The site on YqgQ from Schleiferilactobacillus poses a problem of mixed chemistry. Its helices present glutamates on one side, lysines and arginines on the other, and a modest hydrophobic patch between them, with polar loops nearby. An antibody has to cover that patch while finding partners for the charges it takes out of water.

Target sequence: MPGDIKLRNLYDVQQLLEKFGILVHLGKRLWDIELMTIELEHVYTAGLLDAKIYVKARAVLRRERENELRQQPKNHESSEQQHGR

Starting antibody Fv, heavy-chain and light-chain variable domains: VH: EVQLVESGGGVVQPGRSLRLSCAASGFTLSDYIMHWVRQAPGKGLEWVAVIWPGRNEKYYADSVKGRFTISRDNSKSTLYLQMNNLRAEDTAVYYCARLRLELLGGFPYHTTDLAYWGQGTLVTVSS VL: QSVLTQPPSVSAAPGQKVTISCSGSSSNISLEGVSWYQQLPGTAPKLLIYDDYKRPSGIPDRFSGSKSGTSATLGITGLQTGDEADYYCGTFDTDHMEYVFGGGTKLTVL

Folding the sequences together gives this model.
């Protein structure tokens, strides 16, 4: 049956966490992703999620974090942009 | 120091059962995803089973599903693999393995890599 | 069944560079972090690379990893005779909830 919960993007994971009363809006996408990763771990270790749902949500967060990190030092020849943000 | 030590291997006849143990030290067993991985002589690595923290969900390779059971006894810090109805193709060295701990903002979270391995225990199924 | 594909063998001379490929699918390599394992004869596997490109403490930087789409690559530069081993890629497959390995690649240093 539906072990196929649709967790495709960051919004879907936000909606998942909101069902447990967790709202993440820190104002920067990378910070939101990282806090959501921590909160997802807490919800899972508390026994509130099946492993299959946890794995899919974690994979989305990992992908979104990698995408965000890839964008950070993208203009390396013009000003030396480290992690200013 | 994280240590994993497998035991319980031996020579058994097809159709018999065997229970493998993996003694874990240096960490709290119940907090970690734990795996069994096997390697037949001269062959590659084959994943066998996993047990997840939280609700202790268990998953198995198709080749062992219905015959093998992964479990753990946290009070003894020991992971188990109960192997029933053994077949010749189950002949292999069996390893237990644990993931590496990753930190994000100072908080640990689980990865899926297999960073710590025991030395292995040999199971030989022959008539 | 999800199976990661590796070449069965590669070889190069000491000091040279070699790469080992690993092909998978959208439910494993493109979604989950890829790990690489070294297995010296008669020993348990050892983690070389995790999360596509990261090295555990103690692994020299002549070992590198990368990923593009559904394919991953282990690079080894400055080959040494002690690098002669079997190498496996591995990752988690979220559709089947299983860990999967490649078939392994035997590296010979000539």

Residues are numbered sequentially along each chain, not by an antibody scheme. All structures and binding changes here are computed predictions, and none has been checked by experiment. Each mutant is built from, and compared with, the best design so far, called the working design.

## Mutant 1

Changing heavy-chain glutamate 57 to threonine, threonine 111 to leucine and threonine 112 to glutamate is predicted to be harmful. In CDR-H2, Glu57 sits near a like charge, target Asp50, but also packs there and hydrogen-bonds to the backbone of target Ala51. None of the new residues holds a steady contact. The pose shifts, and heavy-chain Arg55 loses its salt bridge to target Asp50. Removing an apparent repulsion may cost the useful contacts that come with it.

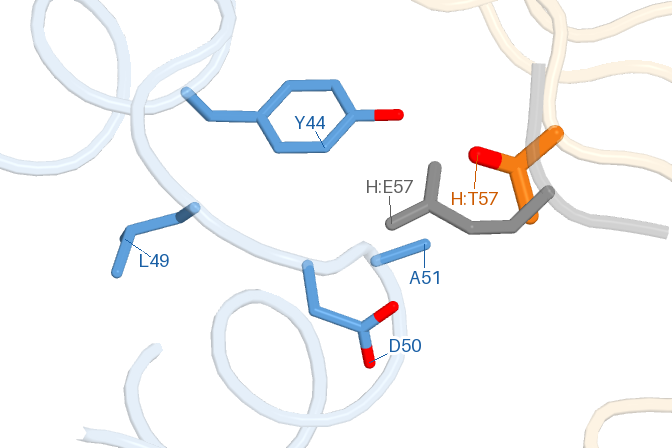
Heavy-chain glutamate 57 to threonine near target Asp50 and Ala51, with the old side chain gray, the new one orange and target residues blue. In every panel, a dashed line is a polar contact in that particular model; only those that persist from model to model count as bonds in the text.

## Mutant 2

Heavy-chain glycine 105 to asparagine, with light-chain glycine 33 to alanine, is predicted to be harmless but no improvement. Asn105 gives CDR-H3 a new hydrogen bond to target Glu34, while Ala33 only grazes target Arg62, as glycine does. Light-chain Glu32 loses its salt bridge to target Arg58, perhaps offsetting the gain. The starting design stays in place.

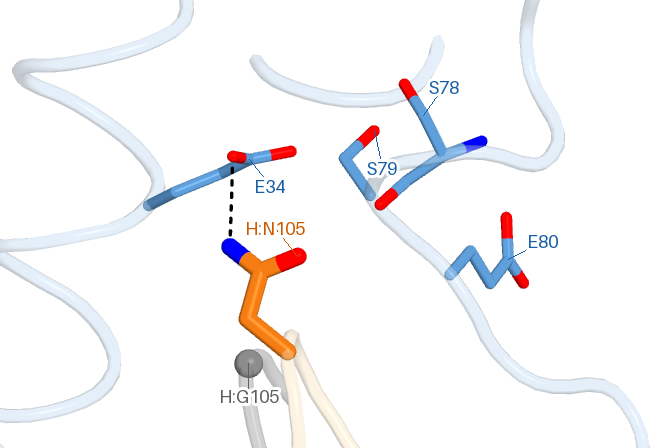
Heavy-chain glycine 105 to asparagine, with target Glu34, Ser79 and Glu80.

## Mutant 3

The prediction for heavy-chain glutamate 57 to tyrosine plus light-chain tyrosine 53 to serine is strongly harmful. No reliable pose emerges, so there are no new contacts to read. Tyr53 only brushes target Glu66 beforehand, which casts suspicion on losing Glu57 again, though neither substitution is tested alone.

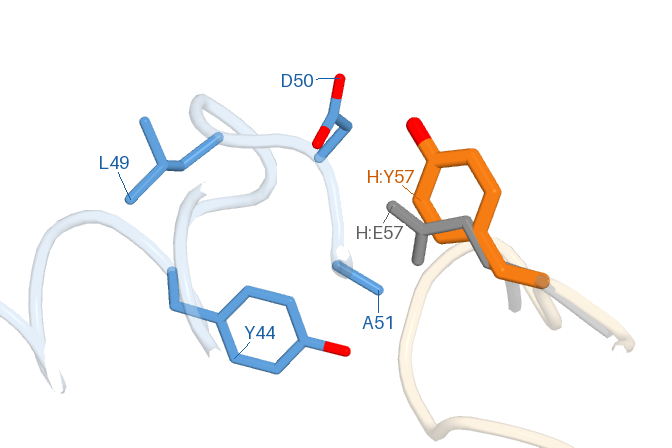
Heavy-chain glutamate 57 to tyrosine beside target Asp50 and Ala51.

## Mutant 4

Heavy-chain arginine 55 to lysine and tyrosine 109 to tryptophan are together predicted to be neutral. Lysine keeps the salt bridge to target Asp50 but drops arginine's hydrogen bond to the target Gly47 backbone. Trp109, in CDR-H3, gives up tyrosine's packing against target Thr37 and Glu41, and the pose shifts. The contacts do not explain why these losses cost so little. Neither substitution is kept.

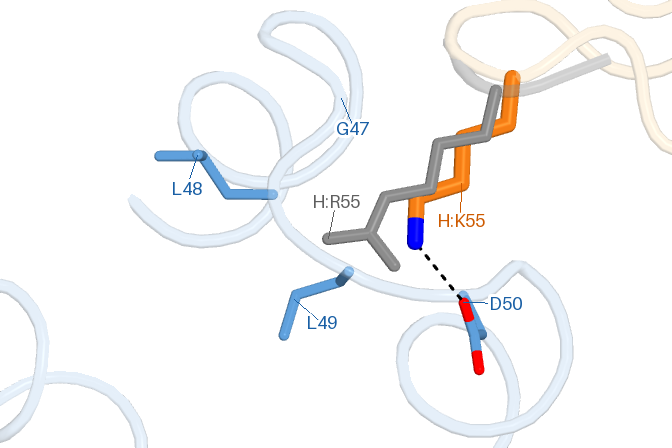
Heavy-chain arginine 55 to lysine near target Gly47 and Asp50.

## Mutant 5

No real change is predicted from light-chain glycine 33 to asparagine with threonine 94 to methionine. The longer Met94 extends CDR-L3 packing from target Val55 to Lys56 and Ala59, while Asn33 still only skims target Arg62. Light-chain Glu32 again loses its bridge to target Arg58. Broader packing need not mean a better design, and the pair is set aside.

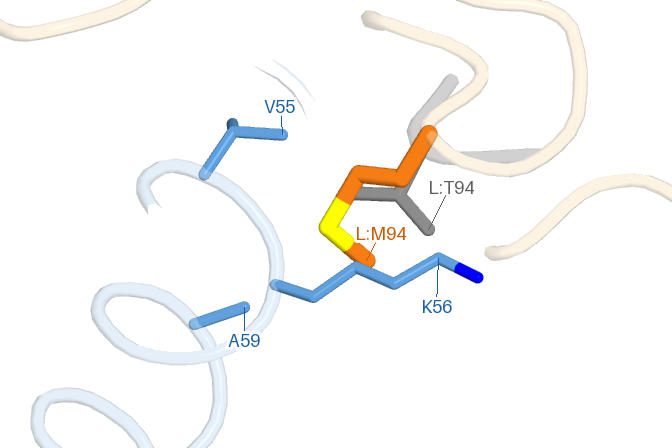
Light-chain threonine 94 to methionine, with target Val55, Lys56 and Ala59.

## Mutant 6

Light-chain phenylalanine 92 to leucine and threonine 94 to isoleucine prove harmless in the prediction, without helping. Both positions rest on target Val55 before and after, suggesting that this nonpolar contact accepts several shapes. A new backbone hydrogen bond between light-chain Asp95 and target Lys52 is not enough to displace the working design.

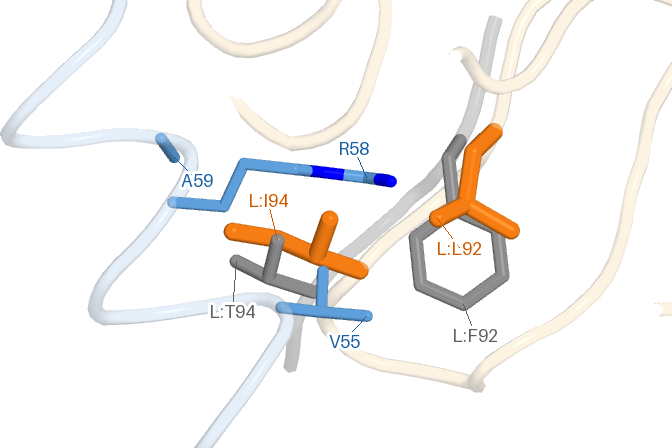
Light-chain phenylalanine 92 to leucine and threonine 94 to isoleucine near target Val55, Arg58 and Ala59.

## Mutant 7

Combining heavy-chain tyrosine 109 to threonine with light-chain glutamate 32 to phenylalanine and aspartate 52 to histidine is predicted to be harmful. The light-chain acids give up salt bridges to target Arg58 and Arg62, respectively, although Phe32 finds target Val55. The short Thr109 no longer holds target Thr37 and Glu41. As the pose shifts, heavy-chain Trp52 leaves target Tyr44 and Tyr54. Lost charge pairing and lost packing could both contribute.

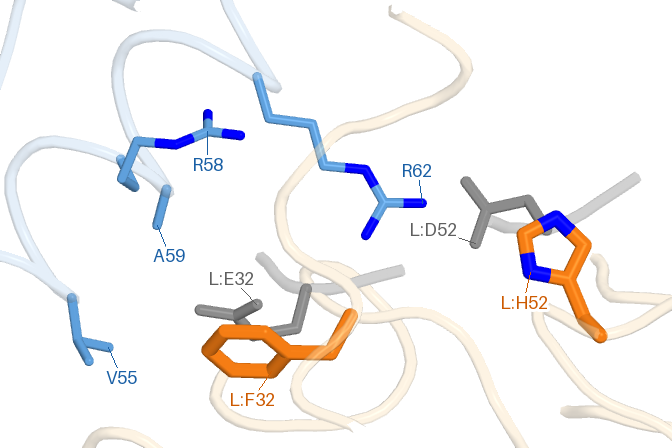
Light-chain glutamate 32 to phenylalanine and aspartate 52 to histidine, with target Val55, Arg58 and Arg62.

## Mutant 8

Heavy-chain aspartate 113 to alanine, paired with light-chain glycine 33 to alanine, has a neutral predicted effect. Position 113 has no stable target contact in either form. The added methyl group of Ala33 in CDR-L1 now packs against target Arg62, but the working design remains unchanged.

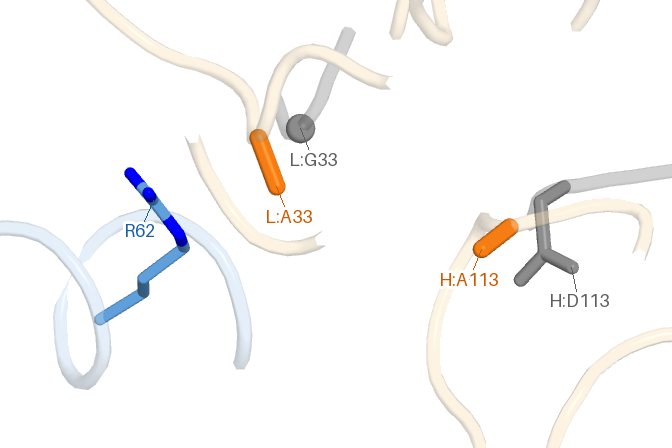
Light-chain glycine 33 to alanine and heavy-chain aspartate 113 to alanine, with target Arg62.

## Mutant 9

Heavy-chain tyrosine 109 to tryptophan, heavy-chain threonine 112 to serine and light-chain glutamate 32 to lysine are predicted to be very harmful together. The complex cannot be placed with confidence. Since mutant 4 tolerates Trp109 and Thr112 hardly meets the target, the charge reversal is the likeliest cause: lysine would repel target Arg58, which glutamate attracts.

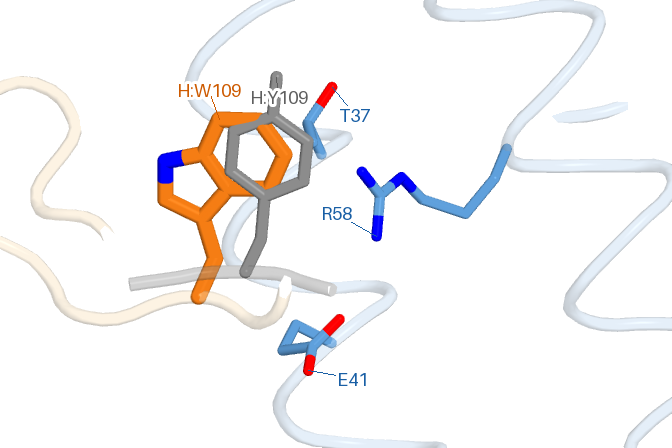
Heavy-chain tyrosine 109 to tryptophan near target Thr37, Glu41 and Arg58.

## Mutant 10

Heavy-chain glycine 105 to asparagine with tyrosine 109 to leucine is predicted to be helpful. Asn105 again hydrogen-bonds to target Glu34, and Leu109 preserves the packing on target Thr37 and Glu41. Nearby, heavy-chain Phe107 gains target Glu41 and His42, and heavy-chain His110 gains target Tyr54. Light-chain Glu32 trades target Arg58 for Arg62, while light-chain Asp52 loses its salt bridge.

Asn105 brings no net gain in mutant 2, so leucine may be what lets the loop settle, though it is never tested alone. Both substitutions enter the working design.

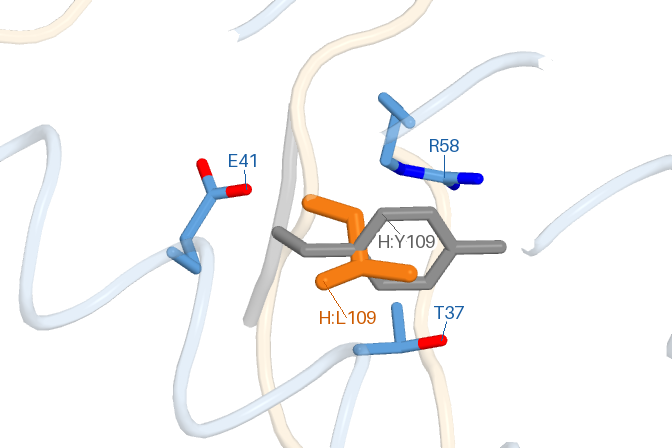
Heavy-chain tyrosine 109 to leucine near target Thr37, Glu41 and Arg58.

## Mutant 11

For light-chain glutamate 32 to tryptophan and methionine 97 to aspartate, the predicted result is severely harmful. Trp32 exchanges the salt bridge to target Arg62 for packing on target Val55 and Ala59. Asp97 pairs with target Lys52 and Lys56 but abandons methionine's hold on target Ala51 and Val55. The antibody adopts a different pose, and the new salt bridges apparently cannot repay what is lost.

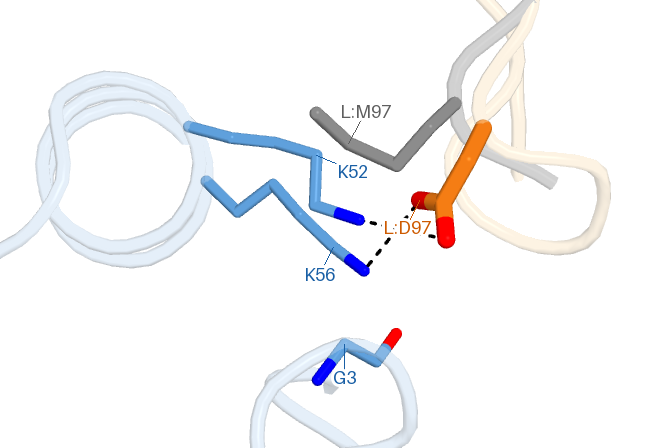
Light-chain methionine 97 to aspartate near target Lys52 and Lys56, with the old binder laid onto the new pose.

## Mutant 12

Heavy-chain tryptophan 52 to phenylalanine and light-chain glycine 33 to alanine make a helpful pair in the prediction. The smaller CDR-H2 ring keeps target Ala51 and Val55 while releasing target Tyr44 and Tyr54. Ala33 packs on target Arg62, and light-chain Leu31 gains target Lys56, Val60 and Arg63. Earlier mutants with Ala33 are neutral, so the smaller ring may permit a closer fit, alone or in cooperation with it. Both are carried forward.

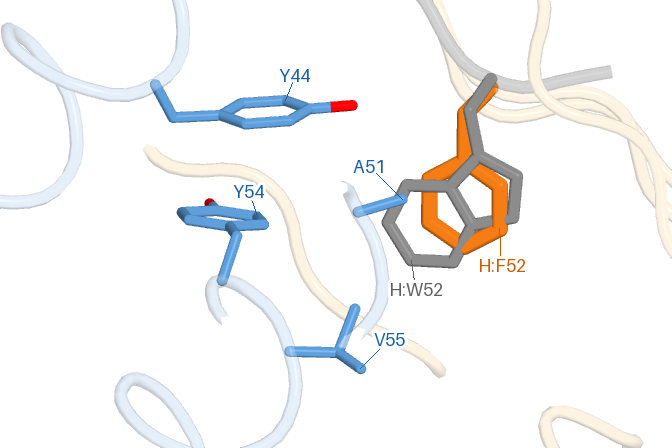
Heavy-chain tryptophan 52 to phenylalanine, with target Tyr44, Ala51, Tyr54 and Val55.

## Mutant 13

Heavy-chain proline 53 to tyrosine, heavy-chain leucine 101 to glutamate and light-chain phenylalanine 92 to isoleucine are predicted to be harmless overall. Tyr53 retains packing on target Tyr44 and adds hydrogen bonds to target Glu41 and Tyr54. However, heavy-chain His110 loses its own bonds to that glutamate, Ile92 slips back from target Val55, and Glu101 finds no partner. Gains and losses seem to cancel, and nothing is kept.

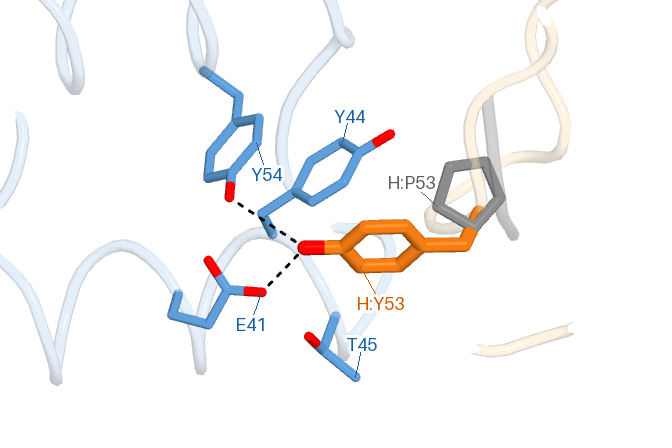
Heavy-chain proline 53 to tyrosine near target Glu41, Tyr44 and Tyr54.

## Mutant 14

A harmful effect is predicted for heavy-chain leucine 103 to phenylalanine with tyrosine 116 to arginine. Leu103 only brushes target His83, whereas Phe103 packs on target Thr37 and Glu41. Position 116 has no lasting contact either way. Across the interface, light-chain Leu31 loses target Lys56 and Val60, and light-chain Lys54 loses a salt bridge to target Glu66. The local gain may come at the light chain's expense.

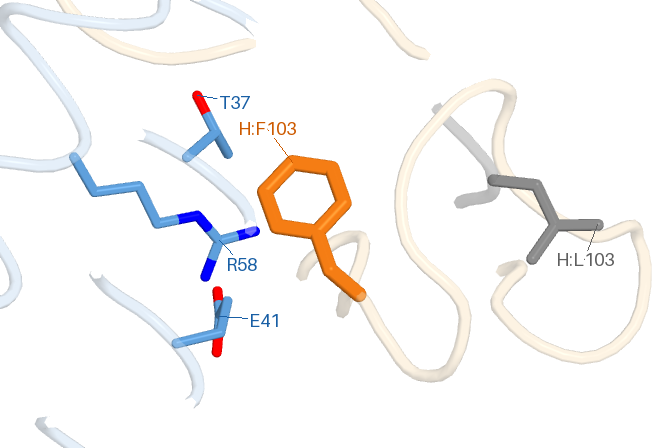
Heavy-chain leucine 103 to phenylalanine near target Thr37 and Glu41, with the old binder laid onto the new pose.

## Mutant 15

Heavy-chain leucine 99 to glutamine, heavy-chain proline 108 to phenylalanine and light-chain asparagine 28 to serine are predicted to be helpful. Pro108 only grazes target Glu41, but Phe108 packs against target Arg85, the last residue of the chain. Aromatic rings suit arginine's flat, charged group. Heavy-chain Arg98 and Tyr116 also engage that residue, while light-chain Leu31 loses some packing.

Gln99 and Ser28 make no steady target contact, but could act through loop shape, so the credit cannot be divided. All three join the working design.

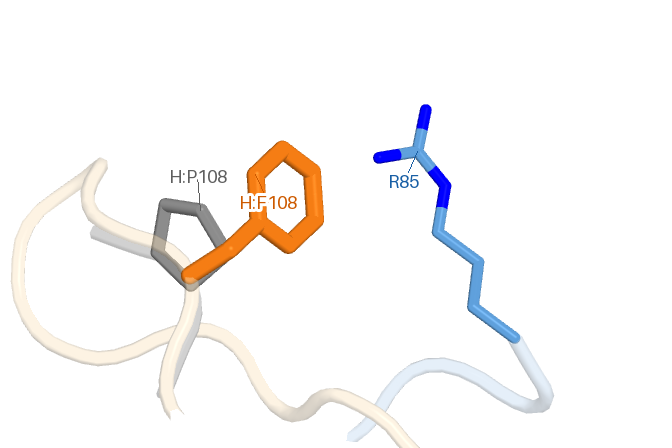
Heavy-chain proline 108 to phenylalanine beside target Arg85.

## Mutant 16

With heavy-chain proline 53 to valine, heavy-chain phenylalanine 108 to glutamate and light-chain threonine 94 to isoleucine, the predicted effect is neutral. Val53 firms up a faint contact with target Tyr44, and Ile94 covers target Val55 and Lys56 as threonine does. Glu108 replaces packing on target Arg85 with a salt bridge, suggesting that either chemistry can serve. Light-chain Asp95 loses its bridge to target Lys56, and the working design stands.

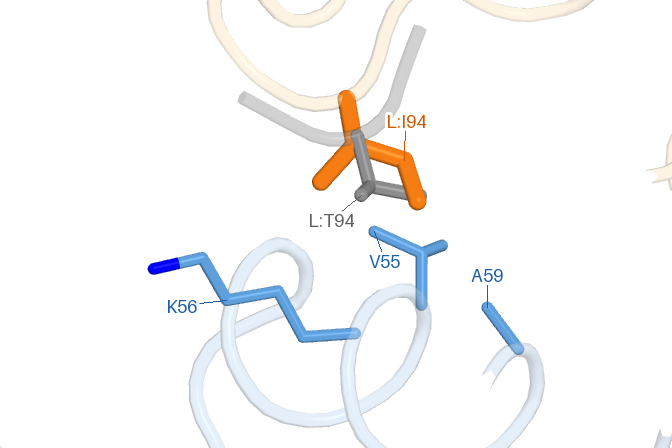
Light-chain threonine 94 to isoleucine, with target Val55, Lys56 and Ala59.

## Mutant 17

Light-chain glutamate 32 to tryptophan plus aspartate 51 to tryptophan is predicted to be highly harmful. In the working design, these CDR-L1 and CDR-L2 acids both form salt bridges with target Arg62. The mutant yields no trustworthy pose, plausibly because bulky neutral rings crowd the arginine and remove its countercharges.

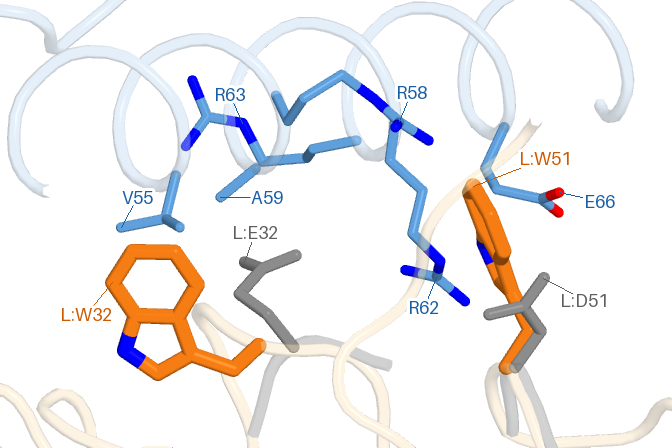
Light-chain glutamate 32 and aspartate 51, each to tryptophan, near target Arg58, Arg62 and Arg63, with the mutant laid onto the earlier pose.

## Mutant 18

Heavy-chain phenylalanine 52 to leucine, leucine 109 to alanine and histidine 110 to phenylalanine come out as strongly harmful in the prediction. All three positions are central: Phe52 covers target Ala51 and Val55, Leu109 meets target Thr37, Glu41 and Arg58, and His110 rests on target Tyr44 and Tyr54. With no dependable pose for the mutant, lost packing is a reasonable guess, but no single substitution can be blamed.

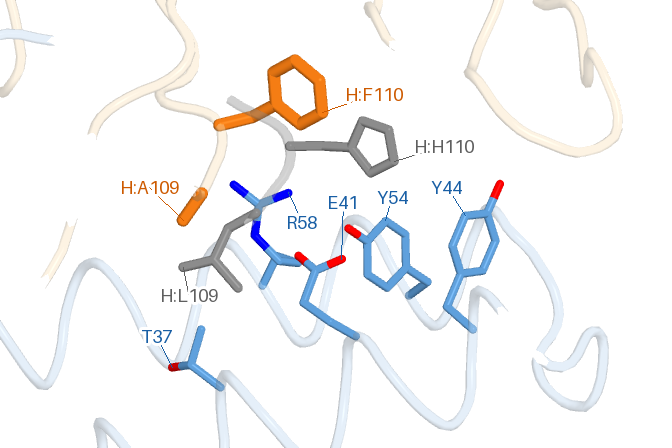
Heavy-chain leucine 109 to alanine and histidine 110 to phenylalanine, with target Thr37, Glu41, Tyr44, Tyr54 and Arg58.

## The resulting design

Mutant 15 is the best overall, with a confidently modelled interface and a large predicted improvement over the start. It carries heavy-chain Phe52, Gln99, Asn105, Phe108 and Leu109, and light-chain Ser28 and Ala33.

Final sequences: VH: EVQLVESGGGVVQPGRSLRLSCAASGFTLSDYIMHWVRQAPGKGLEWVAVIFPGRNEKYYADSVKGRFTISRDNSKSTLYLQMNNLRAEDTAVYYCARQRLELLNGFFLHTTDLAYWGQGTLVTVSS VL: QSVLTQPPSVSAAPGQKVTISCSGSSSSISLEAVSWYQQLPGTAPKLLIYDDYKRPSGIPDRFSGSKSGTSATLGITGLQTGDEADYYCGTFDTDHMEYVFGGGTKLTVL

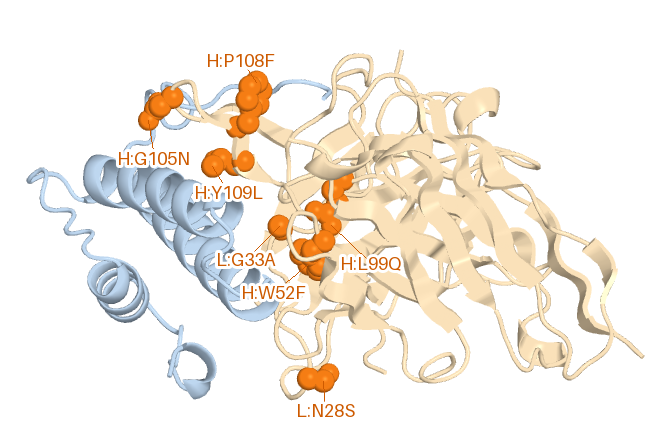
The whole final complex, with the target pale blue, the binder pale orange and side chains that differ from the start as orange spheres.

## What this target wants

The predictions favor moderately sized hydrophobic side chains at the center. Heavy-chain Phe52 and light-chain Met97 cover target Ala51 and Val55, heavy-chain Leu109 lies against target Thr37 and Glu41, and heavy-chain His110 meets the target's Tyr44 and Tyr54. Light-chain positions 92 and 94 accept several uncharged side chains near target Val55.

Around this core, the models favor matched polar groups: light-chain acids at 32, 51 and 52 facing target Arg62, a positive charge at heavy-chain 55 for target Asp50, and heavy-chain Asn105 for target Glu34. Heavy-chain Glu57 appears worth keeping despite its acidic neighbor. A ring or an acid at heavy-chain 108 can engage target Arg85, although a chain end may be more mobile than the model suggests.

The predictions discourage replacing light-chain Glu32 with a basic or aromatic residue, putting a charge at light-chain 97, or shrinking heavy-chain 109 below leucine. Each lesson comes from combined substitutions and remains an inference. Above all, the predictions favor a new contact only when the rest of the interface can still hold its fit.